# Tuning a minibinder against shikimate kinase

The target was shikimate kinase from Bacteroidota, possibly a single domain of it.

Target sequence: MRIFLIGYMGSGKTTLGRKLAYILQHQFIDLDQYIEEQEGRTISQIFEEDGEDYFRKLERVYLHKIIDQDDVVISTGGGTPCFFDNMDQMNKYGKTIYINMHPKALLPRLLSSQSTRPLLAGKDEKGMLDYVFKTLRSREQYYHKAEKVVTGYNLTARKLEKFCCRED

Starting binder: QNFGEDEEDSEKRMILQLSTLLEFWRALVRLKEQGASKEEMVAFAKQFARDNPAKFGPDPAEGYRLMQMILRLVAQ

The two are predicted to dock like this:
Amino acid sequence: MRIFLIGYMGSGKTTLGRKLAYILQHQFIDLDQYIEEQEGRTISQIFEEDGEDYFRKLERVYLHKIIDQDDVVISTGGGTPCFFDNMDQMNKYGKTIYINMHPKALLPRLLSSQSTRPLLAGKDEKGMLDYVFKTLRSREQYYHKAEKVVTGYNLTARKLEKFCCRED
Amino acid sequence: QNFGEDEEDSEKRMILQLSTLLEFWRALVRLKEQGASKEEMVAFAKQFARDNPAKFGPDPAEGYRLMQMILRLVAQ
């Protein structure tokens, strides 16, 4: 079986994916870690030396290299579904699961209670986070192309297994 | 040793990544207030990424991508 985990940063794709692979007796691949291993460089080094557009091309290349492995759970980056034909290829080759967890609920814990007002590009801290979330919201159209959508709240690897192993 | 903290661990990771982005933003604000050029802010971002990989948790690539989004906002 081939399983692709999709979602925003911090949704638990890597942690839940590793546990799911253990339960299924499947290999686990983190796509970003795979890229680093194959390139002999960190993501930070790739960006610094070659830029973001080049990283997106590497991401596509390395996804294609692992996409037809059998008995695998693959954790993808938050942007992976949004570029090239990556989402279509994952849907063609395996089961895609969007772990739907909304980081917006965590904003009150993160924002300073201090009345800081210095602006950068016309935005304070909340304005910057709103920009990030608005920009990330455009990714949801790609995430919703996943075969399955599950809530990330109270999600366990056992619950994920039930979604993967049902005959649909 | 201890198992069964998966749900709290996921929330903690998300908080860690978002907190790192806020720290990055605050540092950029200070640099701009000190008169830093766009080139100086880009150099800072490269150094910040080198100094803080553990703060992004197990998905440092996504944290780095979001820092890039913030830099693009600032570069407008």

All structures and outcomes here were computed rather than measured, with binding judged by a model's score for the interface.

## Helices 1 and 3

The first variant changed L to F at position 22 and Y to F at position 64. Binder L22 had touched target E125 and L129, and binder Y64 target S44 and F47. It was inferior by the score. F22 shifted toward target L120 and M128, while F64 added target I43; these contacts did not explain the decline.

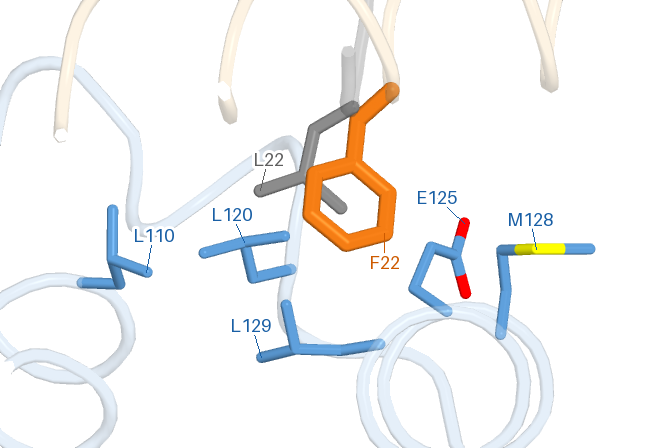
L to F at position 22 near target L120, M128 and L129, with the old side chain gray, the new orange and target residues blue. The close-ups each come from a single predicted structure, whose polar contacts are dashed; a bond that most other predictions lack is treated as absent in the text.

Next came S to L at position 10, E to P at 62 and L to Y at 66. S10 had grazed target G10 and G12, E62 had paired with target R139, and L66 had rested on target M9 and L136. The modelled interaction got far weaker, with no reliable pose. Proline removed a charge and may have distorted helix 3, while tyrosine may have fitted poorly.

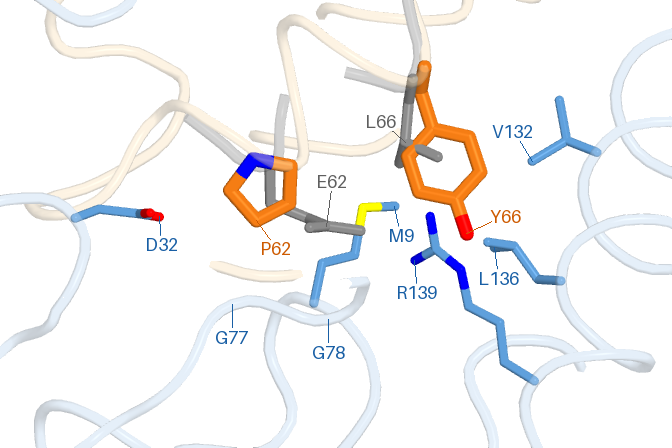
L to Y at position 66 and E to P at 62, overlaid on the earlier pose near target M9, L136 and R139.

Another variant changed M to Y at position 14, Q to Y at 17 and V to F at 29. Their target partners had included P103 and L106, M9 and G10, and P118 and L120, respectively. This was predicted to be damaging, and the binder's placement became uncertain. Together, the rings may have been too bulky.

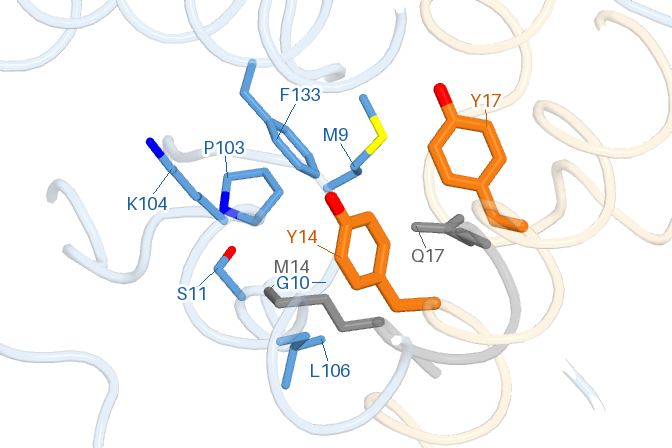
M to Y at position 14 and Q to Y at 17, near target M9, G10, P103 and L106.

M to I at position 14 was combined with Y to F at 64 and L to E at 66, at sites facing target P103, F47 and L136, respectively. The result was far inferior by the score and lacked a trustworthy pose. Putting a charge against hydrophobic target M9 and L136 was a plausible cause.

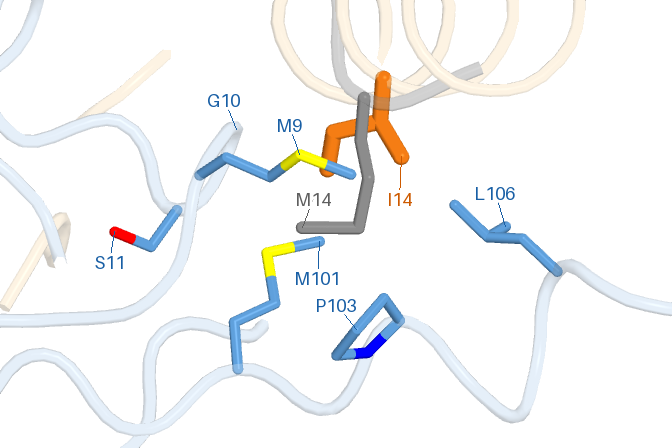
M to I at position 14, overlaid on the earlier pose near target M101, P103 and L106.

The next changes were E to D at position 7, L to G at 66 and R to M at 72. E7 had touched target N154 and L66 the same hydrophobic patch, while R72 had no consistent partner. Predicted binding weakened sharply, and no dependable pose emerged. Glycine probably sacrificed both packing and helix stability.

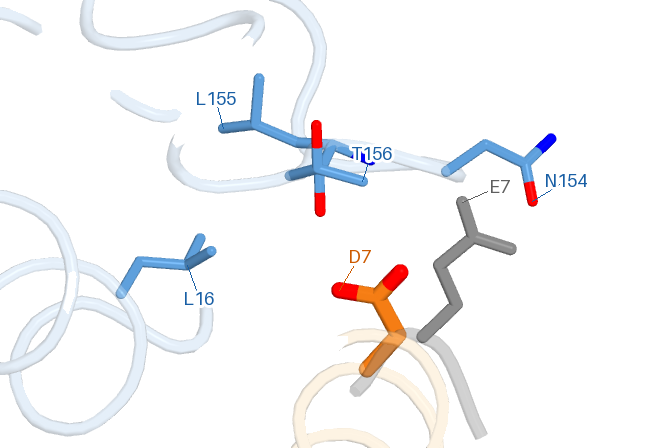
E to D at position 7, near target L16 and N154.

D to L at position 6, Q to R at 17 and E to K at 62 followed. D6 and E62 had formed salt bridges with target K19 and R139, and Q17 had hydrogen-bonded to target G10. The set was predicted to be severely damaging, leaving the pose unresolved. Trading acids for bases likely suited this positively charged surface poorly. The starting binder remained the best design so far.

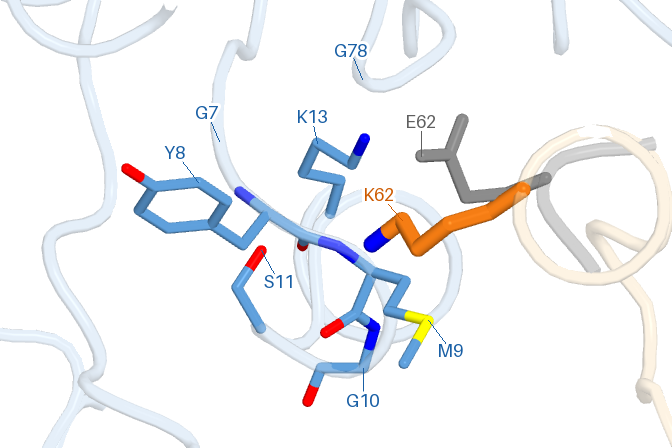
E to K at position 62, overlaid on the earlier pose near target M9, K13 and G78.

## Around target R56, R139 and M9

One variant changed Y to F at position 64, R to F at 65 and M to S at 69. Y64 had touched target S44 and F47, R65 had sat near target R56, and M69 had lain against target V132 and T135. The modelled interaction got stronger, and all three changes were kept. F64 added target I43, F65 packed against target T135 and R139, and the S69 backbone hydrogen-bonded to target Y131. Relief of repulsion between the arginines may have helped, although no change was tested alone.

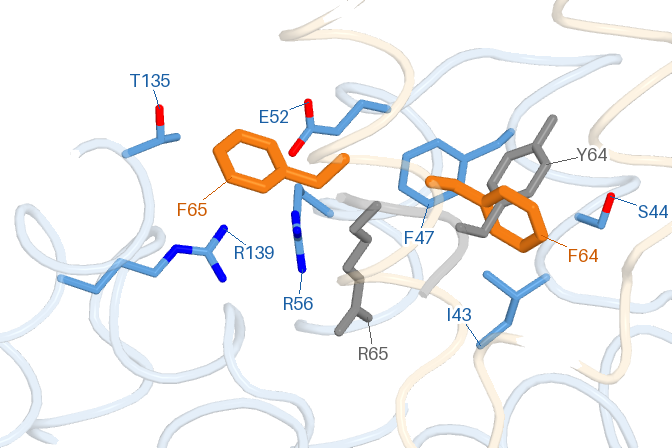
R to F at position 65 and Y to F at 64, near target I43, F47, R56 and R139.

Q to N at position 1 accompanied Q to V at 17. Q1 had no stable contact, and Q17 now touched only target M9. Superior by the score, this became the best design so far. N1 stayed free and V17 kept the contact, suggesting that a compact nonpolar side chain suited the target methionine.

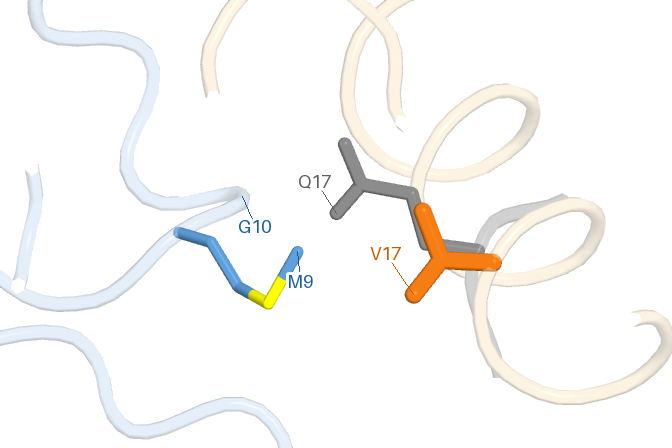
Q to V at position 17, beside target M9 and G10.

Then came N to E at position 2, R to K at 50 and E to G at 62. N2 had brushed target K19, R50 had paired with target E48, and E62 had engaged target R139 and the G79 backbone. The modelled interaction weakened. E2 gained a salt bridge to target R158, but this apparently could not offset those lost at binder positions 50 and 62.

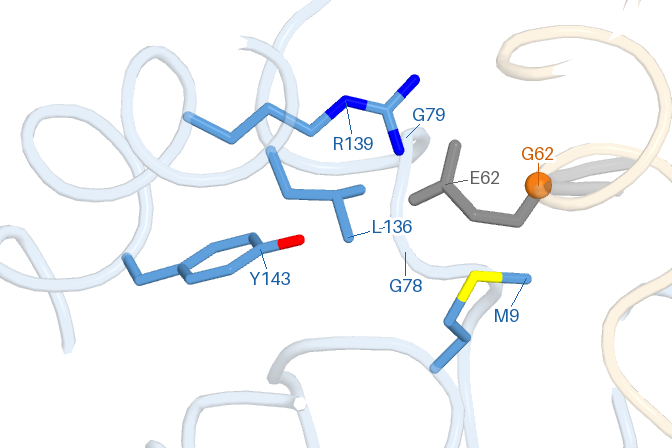
E to G at position 62, near target M9, G78, G79 and R139.

## Across the helical face and the loop before helix 3

The next variant changed E to L at position 11, M to Y at 14 and R to W at 26. E11 and R26 had paired with target R109 and E125, and M14 had touched target M9, P103 and L106. It proved inferior by the score. Y14 and W26 hydrogen-bonded to target P103 and E125, respectively, but both salt bridges disappeared, which may have mattered more.

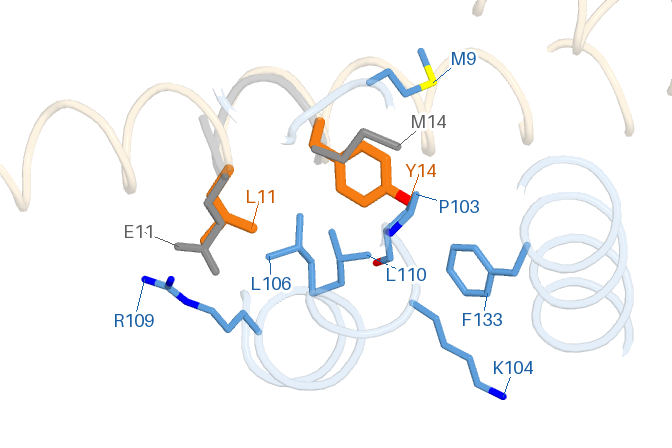
M to Y at position 14 and E to L at 11, near target P103, L106 and R109.

E to D at position 5 joined P to D at 58 and F to E at 65. E5 had skimmed target K19, P58 had touched target T14, and F65 had covered target T135 and R139. The combination was predicted to be highly damaging. Yet D5 paired with target R158, D58 hydrogen-bonded to the target backbone around G12, and E65 bridged target R56 and R139. These gains did not explain the result; stripping water from the new charges may have been costly.

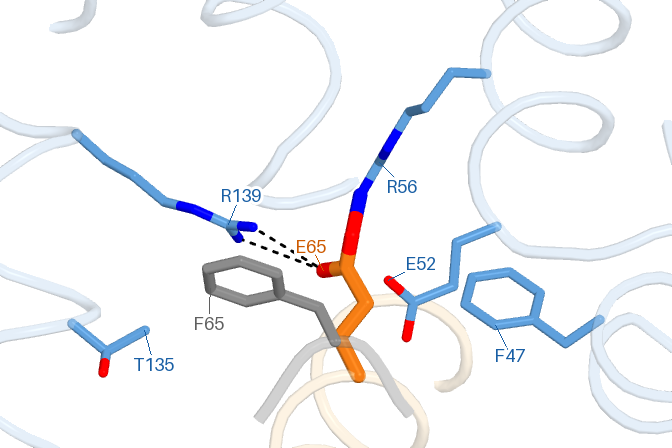
F to E at position 65, near target F47, R56 and R139.

W to L at position 25 was paired with F to Y at 64. W25 had lain across target D124, E125 and M128, and F64 against target I43, S44 and F47. The modelled interaction became much weaker, and the pose shifted. L25 reached only target M128 and L129, while Y64 lost target I43. The broad tryptophan ring may have helped seat the binder.

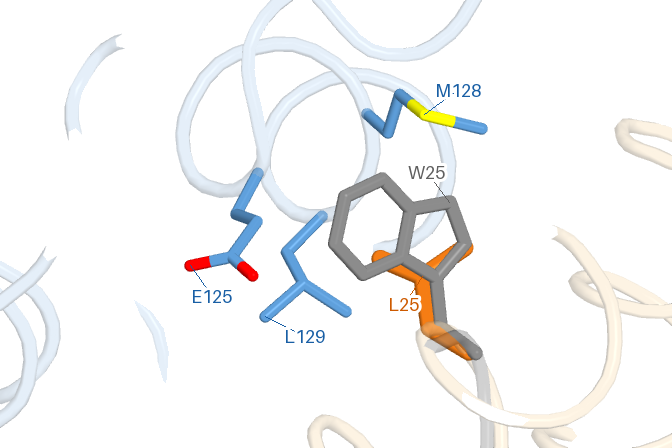
W to L at position 25 near target E125, M128 and L129, with the old binder overlaid on the new pose.

M to L at position 41, P to A at 53 and G to K at 57 replaced residues without lasting target contacts. These changes were predicted to be advantageous and were carried forward. Of the three, only A53 reached the target, grazing S44, so contacts explained little. Replacing proline and glycine may have steadied helix 2 and the adjoining loop.

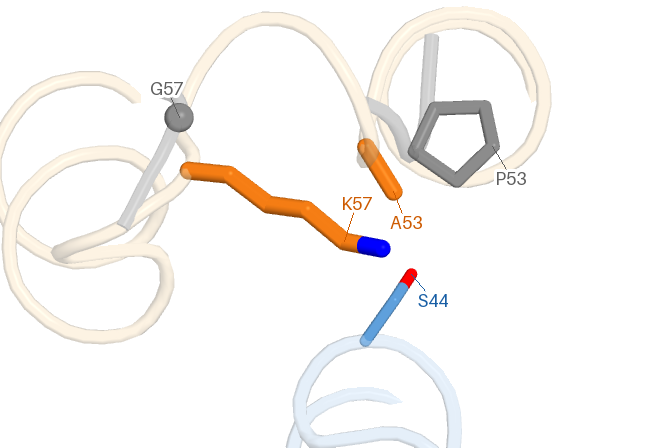
P to A at position 53 and G to K at 57, with target S44.

## Helix 1 near target L129 and F133

Another variant changed M to Q at position 14, L to I at 18 and D to E at 59. M14 had packed around target P103, L18 had touched target L129 and F133, and D59 had paired with target K13. By the score, it was inferior. Q14 added hydrogen bonds to the target backbone, I18 added target L110, and E59 kept the salt bridge. A polar side chain may have suited position 14 less well, though the cause remained unclear.

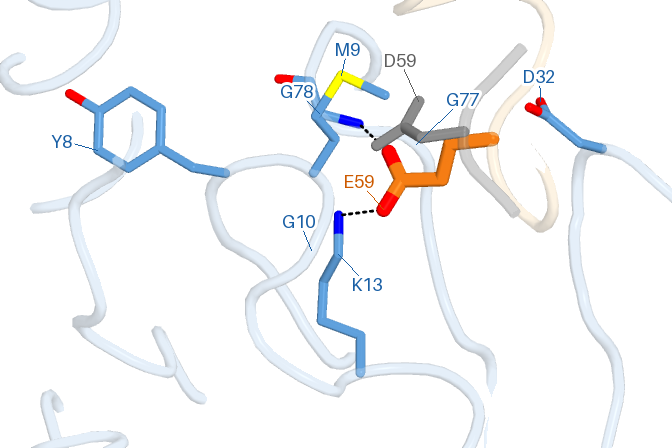
D to E at position 59, near target K13, D32, G77 and G78.

N to S at position 2 came with D to A at 6 and L to M at 18. N2 had no regular partner, D6 had paired with target K19, and L18 had met target L129 and F133. Modelled binding got weaker. S2 brushed target T156, A6 touched target T15 and L16, and M18 added target L110 and V132. Losing the salt bridge possibly outweighed the extra packing.

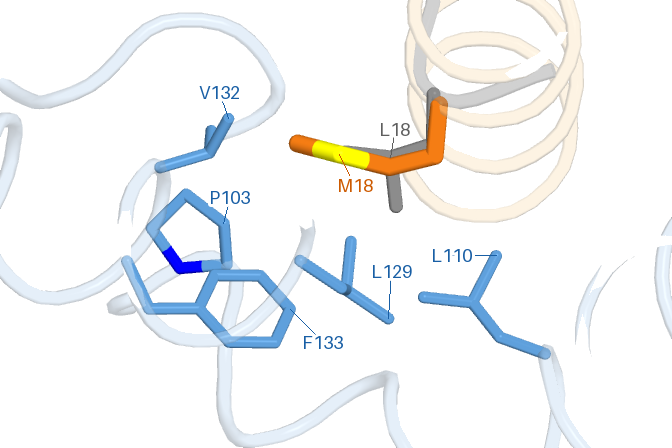
L to M at position 18, among target L110, L129, V132 and F133.

E to W at position 11 and L to F at 18 replaced the binder's partners for target R109 and for target L129 and F133. The pair was predicted to be damaging. W11 still touched target L106 and R109 but could not form the salt bridge, and F18 spread onto target P103, L110 and V132. Lost charge pairing or crowding could have been responsible.

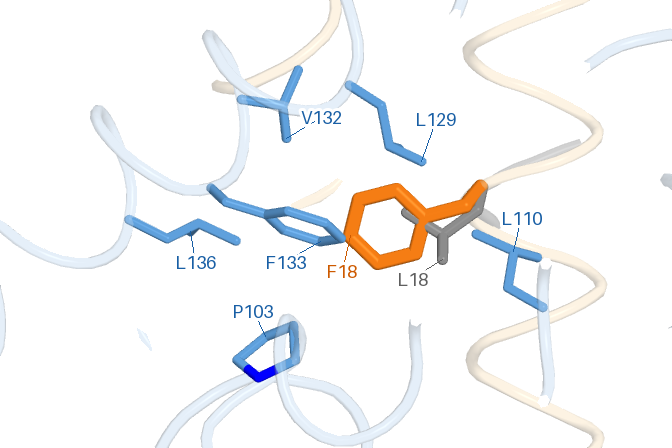
L to F at position 18, among target P103, L110, V132 and F133.

## The whole interface

The best design overall carried N1, V17, L41, A53, K57, F64, F65 and S69. It was far superior to the start by the score, with a confidently predicted interface.

Final binder: NNFGEDEEDSEKRMILVLSTLLEFWRALVRLKEQGASKEELVAFAKQFARDNAAKFKPDPAEGFFLMQSILRLVAQ

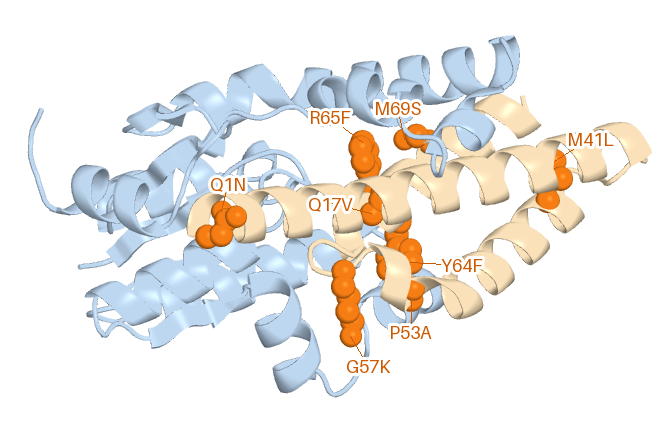
The final complex, with the target pale blue, the binder pale orange and changed side chains as orange spheres.

Because changes always came in groups, preferences at single positions remained inferences. The predictions favored a hydrophobic face on binder helix 1: methionine at 14, compact valine at 17, leucine at 18 and broad tryptophan at 25. On helix 3, they favored phenylalanines at 64 and 65 and leucine at 66. Around this packing, they favored binder acids at 6, 11, 59 and 62, facing target K19, R109, K13 and R139, and arginines at 26 and 50, facing target E125 and E48.

The predictions argued against removing those salt bridges, placing either charge at binder position 65, replacing L66, shrinking W25 or loading helix 1 with more aromatic rings. Extra contacts alone were a poor guide to predicted binding.